# Side-chain swaps in a nanobody against a MIP18 family-like protein

The target was a MIP18 family-like domain-containing protein, possibly just one domain of it. Its binding site lay across helices and adjoining loops.

Target sequence: MVTVDEVTRELEKVVDPEIGLPITEMHLVDEIDIKEDGILFIRYHLTAPFCPPIFAEDIGMNIRQLTSKLDGVKKVTVILHGHALANEINQRVNPDYTPPPSP

Starting nanobody: QVQLVESGGGLVQAGGSLRLSCAASGSIPSDNYMGWYRQAPGKERELVAAIYSDGLTFYADSVKGRFTISRDNAKNTVYLQMNSLKPEDTAVYYCNFINIYYVGLLQRLDNYWGKGTPVTVSS

Modelled complex:
Amino acid sequence: MVTVDEVTRELEKVVDPEIGLPITEMHLVDEIDIKEDGILFIRYHLTAPFCPPIFAEDIGMNIRQLTSKLDGVKKVTVILHGHALANEINQRVNPDYTPPPSP
Amino acid sequence: QVQLVESGGGLVQAGGSLRLSCAASGSIPSDNYMGWYRQAPGKERELVAAIYSDGLTFYADSVKGRFTISRDNAKNTVYLQMNSLKPEDTAVYYCNFINIYYVGLLQRLDNYWGKGTPVTVSS
Repeated sequence: MVTVDEVTRELEKVVDPEIGLPITEMHLVDEIDIKEDGILFIRYHLTAPFCPPIFAEDIGMNIRQLTSKLDGVKKVTVILHGHALANEINQRVNPDYTPPPSP
Repeated sequence: QVQLVESGGGLVQAGGSLRLSCAASGSIPSDNYMGWYRQAPGKERELVAAIYSDGLTFYADSVKGRFTISRDNAKNTVYLQMNSLKPEDTAVYYCNFINIYYVGLLQRLDNYWGKGTPVTVSS
């Protein structure tokens, strides 16, 4: 079964493309949720809600790509929150993403 | 390398329209992202609108319904049609081009900016 330490080690390889620091050092990873069946949920944010959407997508894509390779991982869902375009970015990062209803 | 040439800025009355253009030239990869940012004096640069090479668009809430981004992939040119302009839209508008490439499994970005084109909306 994949561990939080194994997931965190992969996340340390993901850098913010604007700042160039690991997202873990920047405290951008808010949740790592590992299910027994190898389903992984990772929630992250950015330093500002209006960061260029391509930077937010870059982070999310790299999180999913690196953690999907871990032994015992079957599916990874990577959720950006707090960004003005979070729904659009989550759709690009996650094939099966369903946006929450509008308020 | 990528060179960006912006045009279409100027002075316009409130309620008027302007169309900005930005042509990208040089070594243009097929997977890229183009957009418009703006910066008013004393404020941070903010996203206005963006478009991926596959046609997916994003807009800031403050311009939705008034501004339209489009691109001509054959000319590697992005356009911003700005309608119903307000004094609050006064800023320097910057073209942005991002090349998307991969090193192994990791996505990487090369980021290019235009020199900016001033837009002044008078009341």

The site included a nonpolar stretch from P52 to F55, the acidic pair E57 and D58, a helical face from M61 to K69, and a patch around L85, E88 and R92. All structures and outcomes here were predicted by a model, and none came from experiment. Each variant was compared with the parent sequence, the best design up to that point. Below, residues belong to the nanobody unless marked as the target's.

(1) The swaps L56->Y and F58->I altered CDR2, where L56 had rested on target R92 and F58 on target P53, L85 and E88. The predicted effect was negative, and the parent sequence stayed. The variant could not be placed reliably, but isoleucine may have covered less of the patch than the ring had.

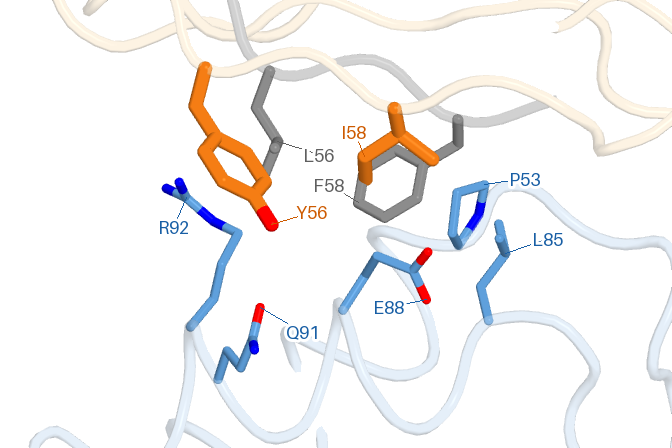
The swaps F58->I and L56->Y near target P53, L85, E88 and R92, with old side chains gray, new ones orange and target residues blue. Only one of the repeated predictions is pictured each time, with dashes for its possible hydrogen bonds; the text goes by what most predictions agree on, which may be fewer bonds.

(2) L56->I, beside target R92, was paired with Q107->R in CDR3. Q107 had hydrogen-bonded to target D58 and, through its backbone, to target N62. Predicted affinity was essentially unchanged, and neither swap was kept. R107 retained the backbone bond, lay against target M61 and formed salt bridges with target E57 and D58, while I56 only grazed target R92. A gain and a loss may have cancelled.

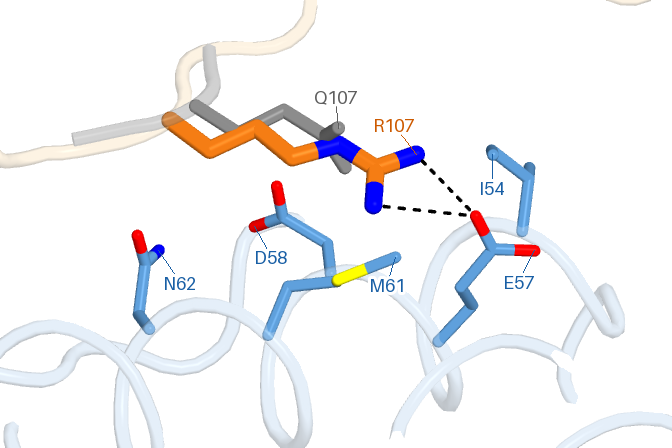
Q107->R beside target E57, D58, M61 and N62.

(3) L105->N replaced a leucine lying against target Q65 and K69, and Q107->L replaced the hydrogen-bond partner of target D58. The pair was computed to be unfavorable and was dropped. No dependable complex emerged, though leucine cannot hydrogen-bond through its side chain and probably suited the acidic surface poorly.

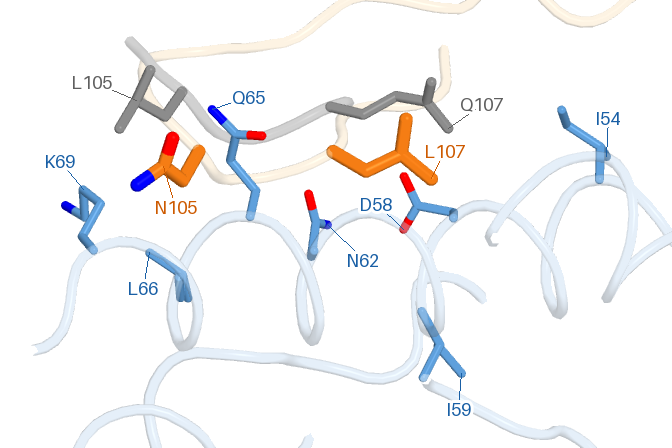
Q107->L and L105->N, overlaid on the parent's pose, near target D58, N62, Q65 and K69.

(4) F58->W enlarged the ring on target P53, L85 and E88, while I98->Y changed a CDR3 contact with target I54 and F55. The predicted effect was about neutral, so the parent sequence stood. W58 met target F50, P53 and L85, and Y98 kept the isoleucine's partners. Elsewhere, L56 gained target E88 and framework Y37 lost target P52, suggesting that contacts were merely redistributed.

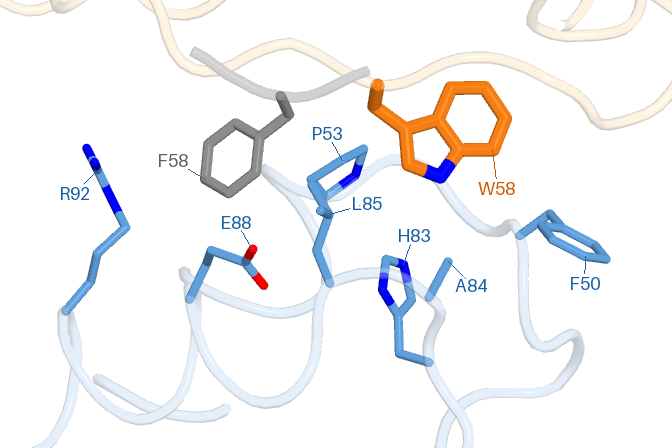
F58->W among target F50, P53, L85 and E88.

(5) Y33->W changed the CDR1 residue on target P53 and I54, and L105->V shortened the one on target Q65 and K69. Predicted affinity was lower, and both were discarded. The binding geometry was uncertain; tryptophan may have been too bulky, or valine too short.

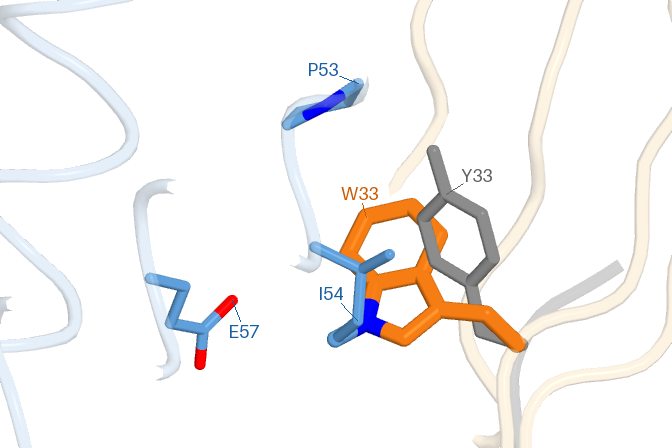
Y33->W next to target P53, I54 and E57.

(6) D54->L replaced the CDR2 salt-bridge partner of target R92, and F58->M replaced the ring on target P53, L85 and E88. This variant was computed to be unfavorable and was set aside. Its contacts could not be assigned, but losing either the charge pair or the flat aromatic surface was a plausible cause.

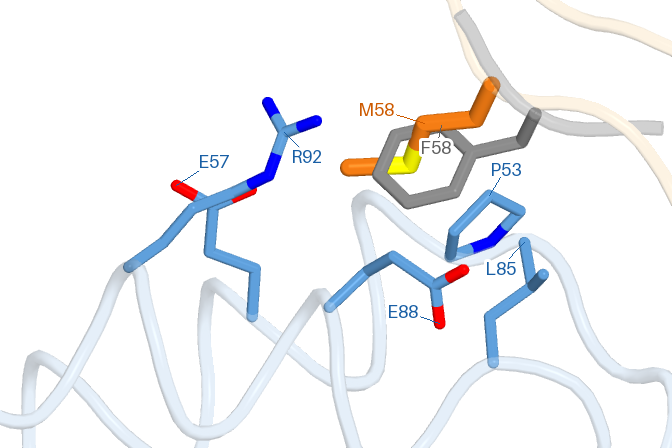
F58->M near target P53, L85, E88 and R92.

(7) P29->D changed a CDR1 residue with no lasting target contact, and L106->Y changed a CDR3 residue lying on target N62 and L66. The predicted effect was positive, and both swaps entered the parent sequence. Y106 touched target K13 and L66 and hydrogen-bonded to the backbone of that lysine, while D29 made no stable contact. L56 also gained target E88, and Q107 lost its bond to target D58. Tyrosine, offering both a ring and a hydroxyl, was the likelier contributor, although neither swap was tested alone.

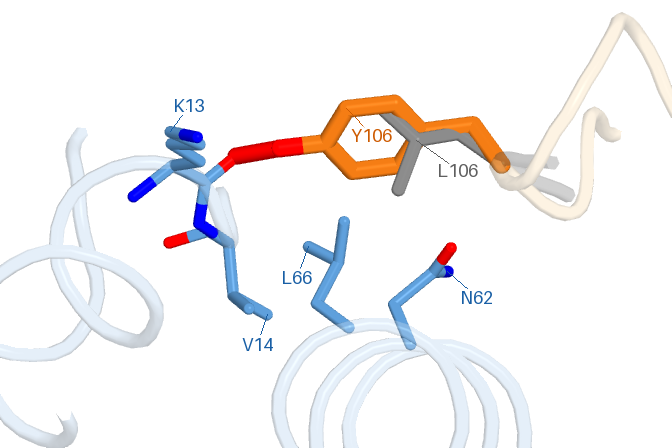
L106->Y beside target K13, V14, N62 and L66.

(8) Y33->L removed the ring on target P53 and I54, and T57->S trimmed a residue that just brushed target L85. Predicted affinity was much lower, so neither was retained. The model settled on no clear arrangement, but leucine may have been a poor substitute for a broad ring over target I54.

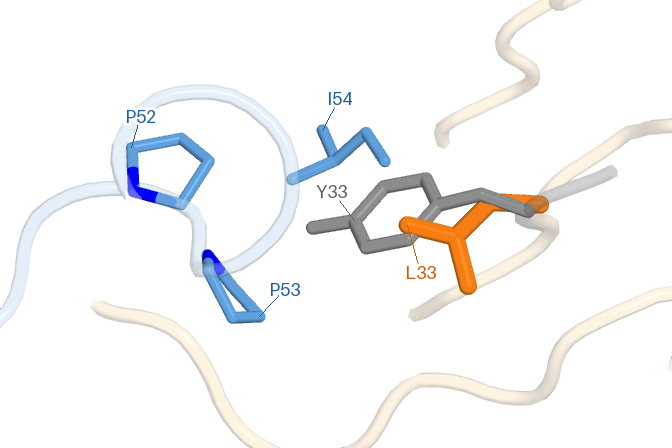
Y33->L near target P52, P53 and I54.

(9) L56->I altered a contact with target E88, while L109->E replaced a CDR3 leucine nestled among target P17, I54, F55 and D58. The predicted effect was strongly negative, and the parent sequence was kept. No trustworthy structure resulted. Glutamate would probably be costly to bury in this largely nonpolar spot, especially beside an aspartate.

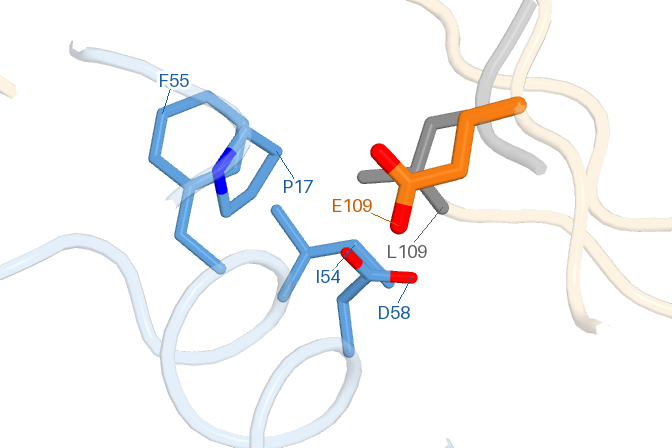
L109->E, overlaid on the parent's pose, among target P17, I54, F55 and D58.

(10) L105->R and Y106->G changed neighbors that had contacted target L66 and K69, and target K13 and L66, respectively. Computed to be highly unfavorable, the pair was abandoned. Its placement was unresolved, but glycine removed the whole tyrosine side chain and may also have loosened the loop.

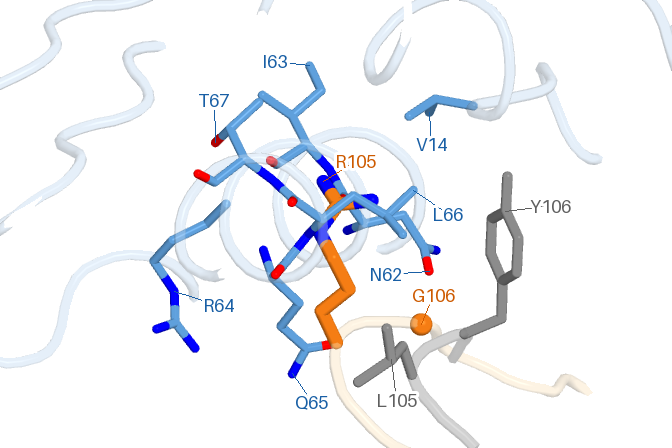
Y106->G and L105->R, overlaid on the parent's pose, near target V14, N62, Q65 and L66.

(11) L56->F was combined with Q107->R. L56 had touched target E88, and Q107 had made a backbone hydrogen bond to target N62. Predicted affinity was much higher, and this variant became the parent sequence. F56 spanned target E88 and R92, and nearby F58 gained target E88 and I89. R107 kept the backbone bond, leaned on target M61 and formed salt bridges with target E57 and D58. Arginine had brought no net gain alongside I56 in an earlier parent, so the benefit probably depended partly on the ring at 56.

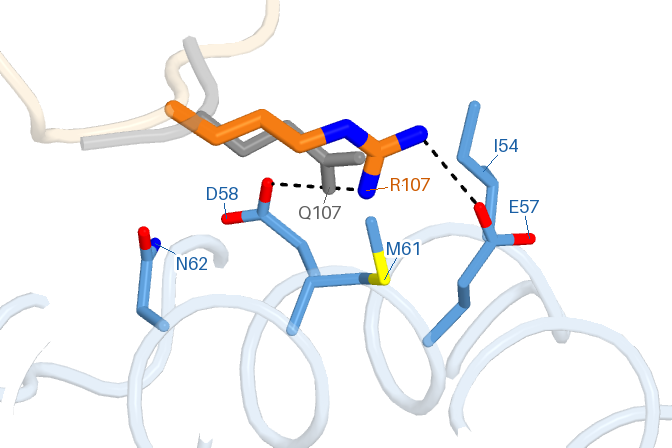
Q107->R among target I54, E57, D58, M61 and N62.

(12) D54->Y replaced the acid paired with target R92. Y106->E replaced a ring that by now lay on target V14, N62 and L66 and hydrogen-bonded to the backbone of target V15. The predicted effect was sharply negative, and both were rejected. With no reliable complex to inspect, the likely explanation was the loss of a salt bridge, a well-packed ring, or both.

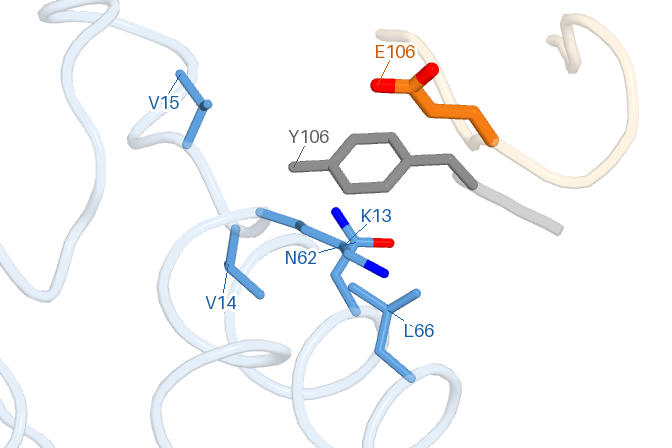
Y106->E near target V14, V15, N62 and L66.

(13) Y33->N and L105->N put small polar residues where the originals had touched target I54 and K69, respectively. The variant was computed to be very unfavorable and went no further. N33 still met target I54, but N105 had no persistent partner. Y106 lost target V14 and V15, and F56 lost target E88. New contacts from L47 and I98 apparently did not compensate.

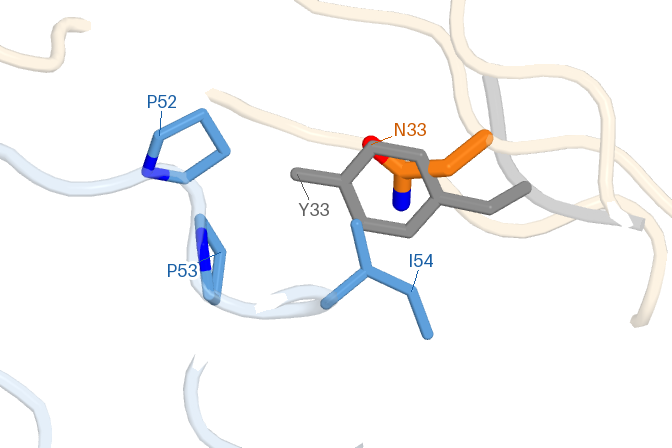
Y33->N beside target P52, P53 and I54.

(14) I98->L reshaped a contact with target I54, and R107->K replaced the arginine bridging target E57 and D58. Predicted affinity was far lower, leaving the parent sequence in place. The modelled orientation was doubtful. Lysine may have been unable to span both acids as arginine's broad guanidinium group had, although altered branching at 98 could also have mattered.

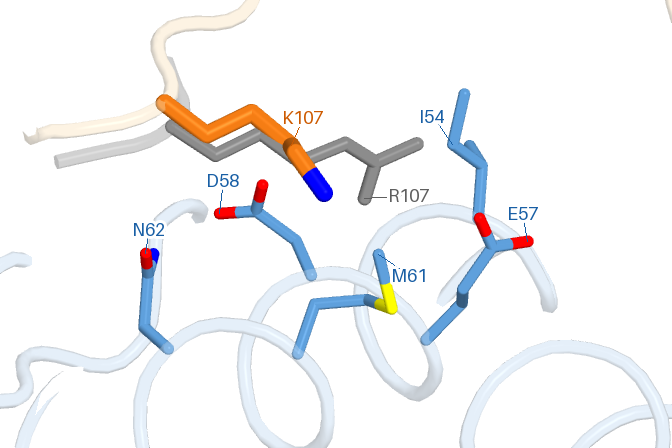
R107->K, overlaid on the parent's pose, near target E57, D58, M61 and N62.

(15) Y33->F removed the hydroxyl from the ring on target I54, and Y102->N replaced a CDR3 residue that skimmed target M61. The predicted effect was negative, and neither was adopted. F33 stayed on target I54, N102 found no regular partner, and F56 lost target E88. These small changes did not reveal which swap was responsible.

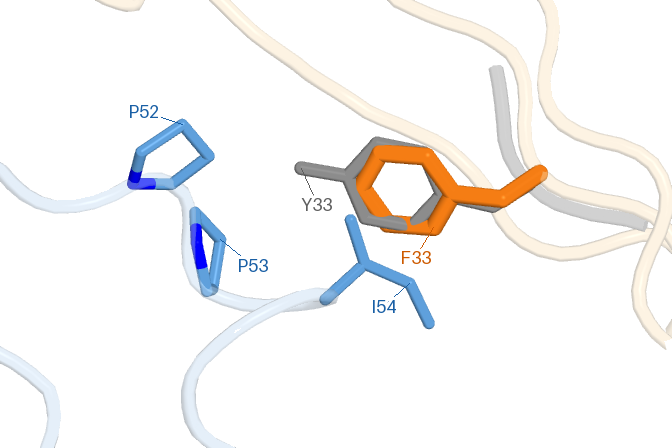
Y33->F next to target P52, P53 and I54.

(16) D54->E lengthened the acid paired with target R92, and F56->I replaced the ring across target E88 and R92. Together they were computed to be strongly unfavorable and were dropped. E54 preserved the salt bridge, but I56 scarcely reached target R92, and F58 lost target I89 and R92. Poorer packing therefore seemed the likelier cause.

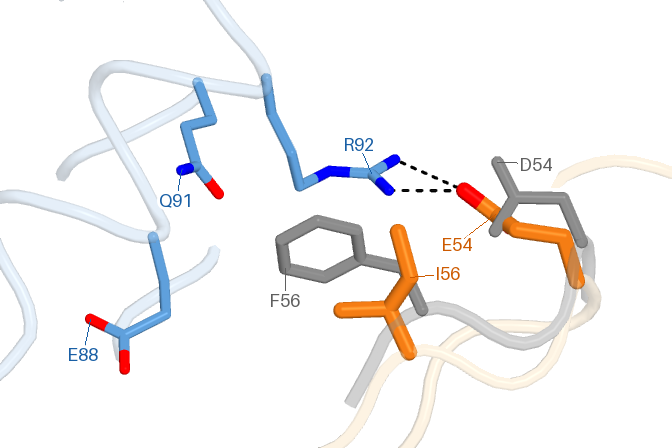
F56->I and D54->E near target E88, Q91 and R92.

(17) F58->Y added a hydroxyl to the ring on target P53, L85, E88, I89 and R92, and Y59->W enlarged a residue at the fringe of target L85. Predicted affinity was higher, and both joined the parent sequence. Y58 kept those partners except target R92 and hydrogen-bonded to target E57, while W59 remained peripheral. The new bond was a plausible reason, though the swaps were not separated.

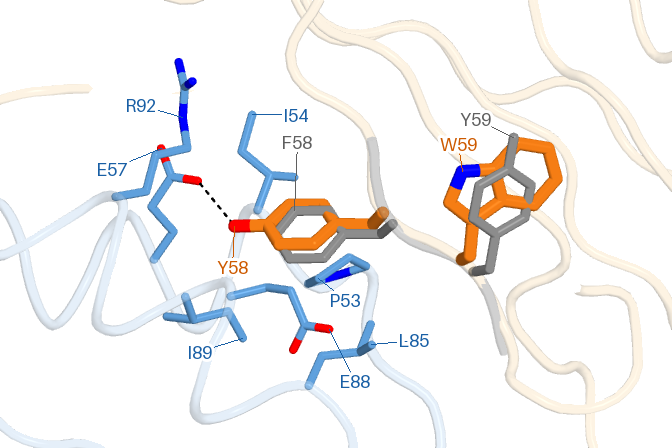
F58->Y and Y59->W among target P53, E57, L85, E88 and I89.

(18) F56->Y modified the ring on target E88 and R92, and I100->L changed a CDR3 contact with target I54. The predicted effect was negative, so the parent sequence stood. L100 still touched target I54, whereas Y56 kept only target R92. The hydroxyl may have shifted the ring away from the glutamate.

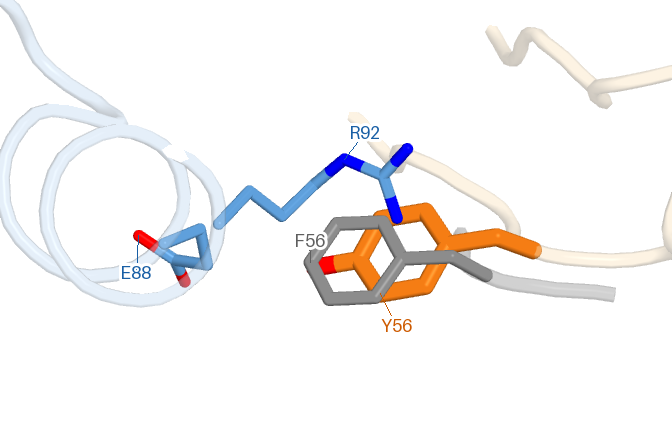
F56->Y beside target E88 and R92.

The best design was variant 17, whose predicted affinity was much higher than that of the starting nanobody. It carried P29->D, L56->F, F58->Y, Y59->W, L106->Y and Q107->R, and its interface was modelled with confidence.

Final sequence: QVQLVESGGGLVQAGGSLRLSCAASGSIDSDNYMGWYRQAPGKERELVAAIYSDGFTYWADSVKGRFTISRDNAKNTVYLQMNSLKPEDTAVYYCNFINIYYVGLYRRLDNYWGKGTPVTVSS

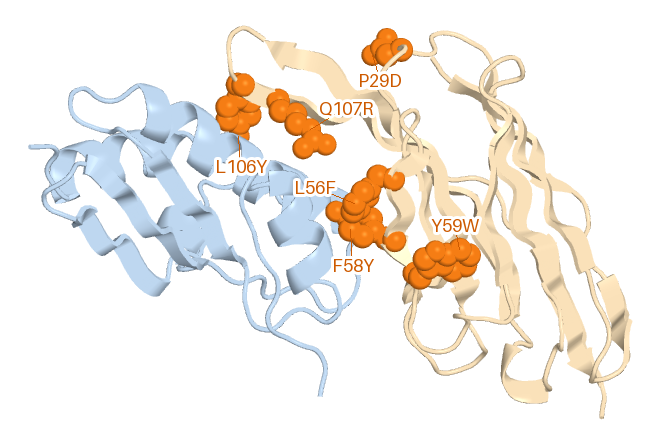
The whole final complex, with the target pale blue, the nanobody pale orange and side chains that differ from the start as orange spheres.

For this target, the predictions favored nonpolar cover over its P52 to F55 stretch, supplied by nanobody Y33, I98, I100 and L109 with framework support. In CDR2 they favored aspartate at 54 facing target R92, phenylalanine at 56 across target E88 and R92, and tyrosine at 58 joining Y52 in hydrogen bonding to target E57. In CDR3 they favored leucine at 105, tyrosine at 106 reaching the backbone near target V15, and arginine at 107 spanning target E57 and D58. Because swaps came in pairs, each preference remained an inference. On that basis, the predictions argued against acids at 106 or 109, nonaromatic residues at 56 or 58, loss of the charge at 54, lysine or leucine at 107, and replacement of Y33 or L105.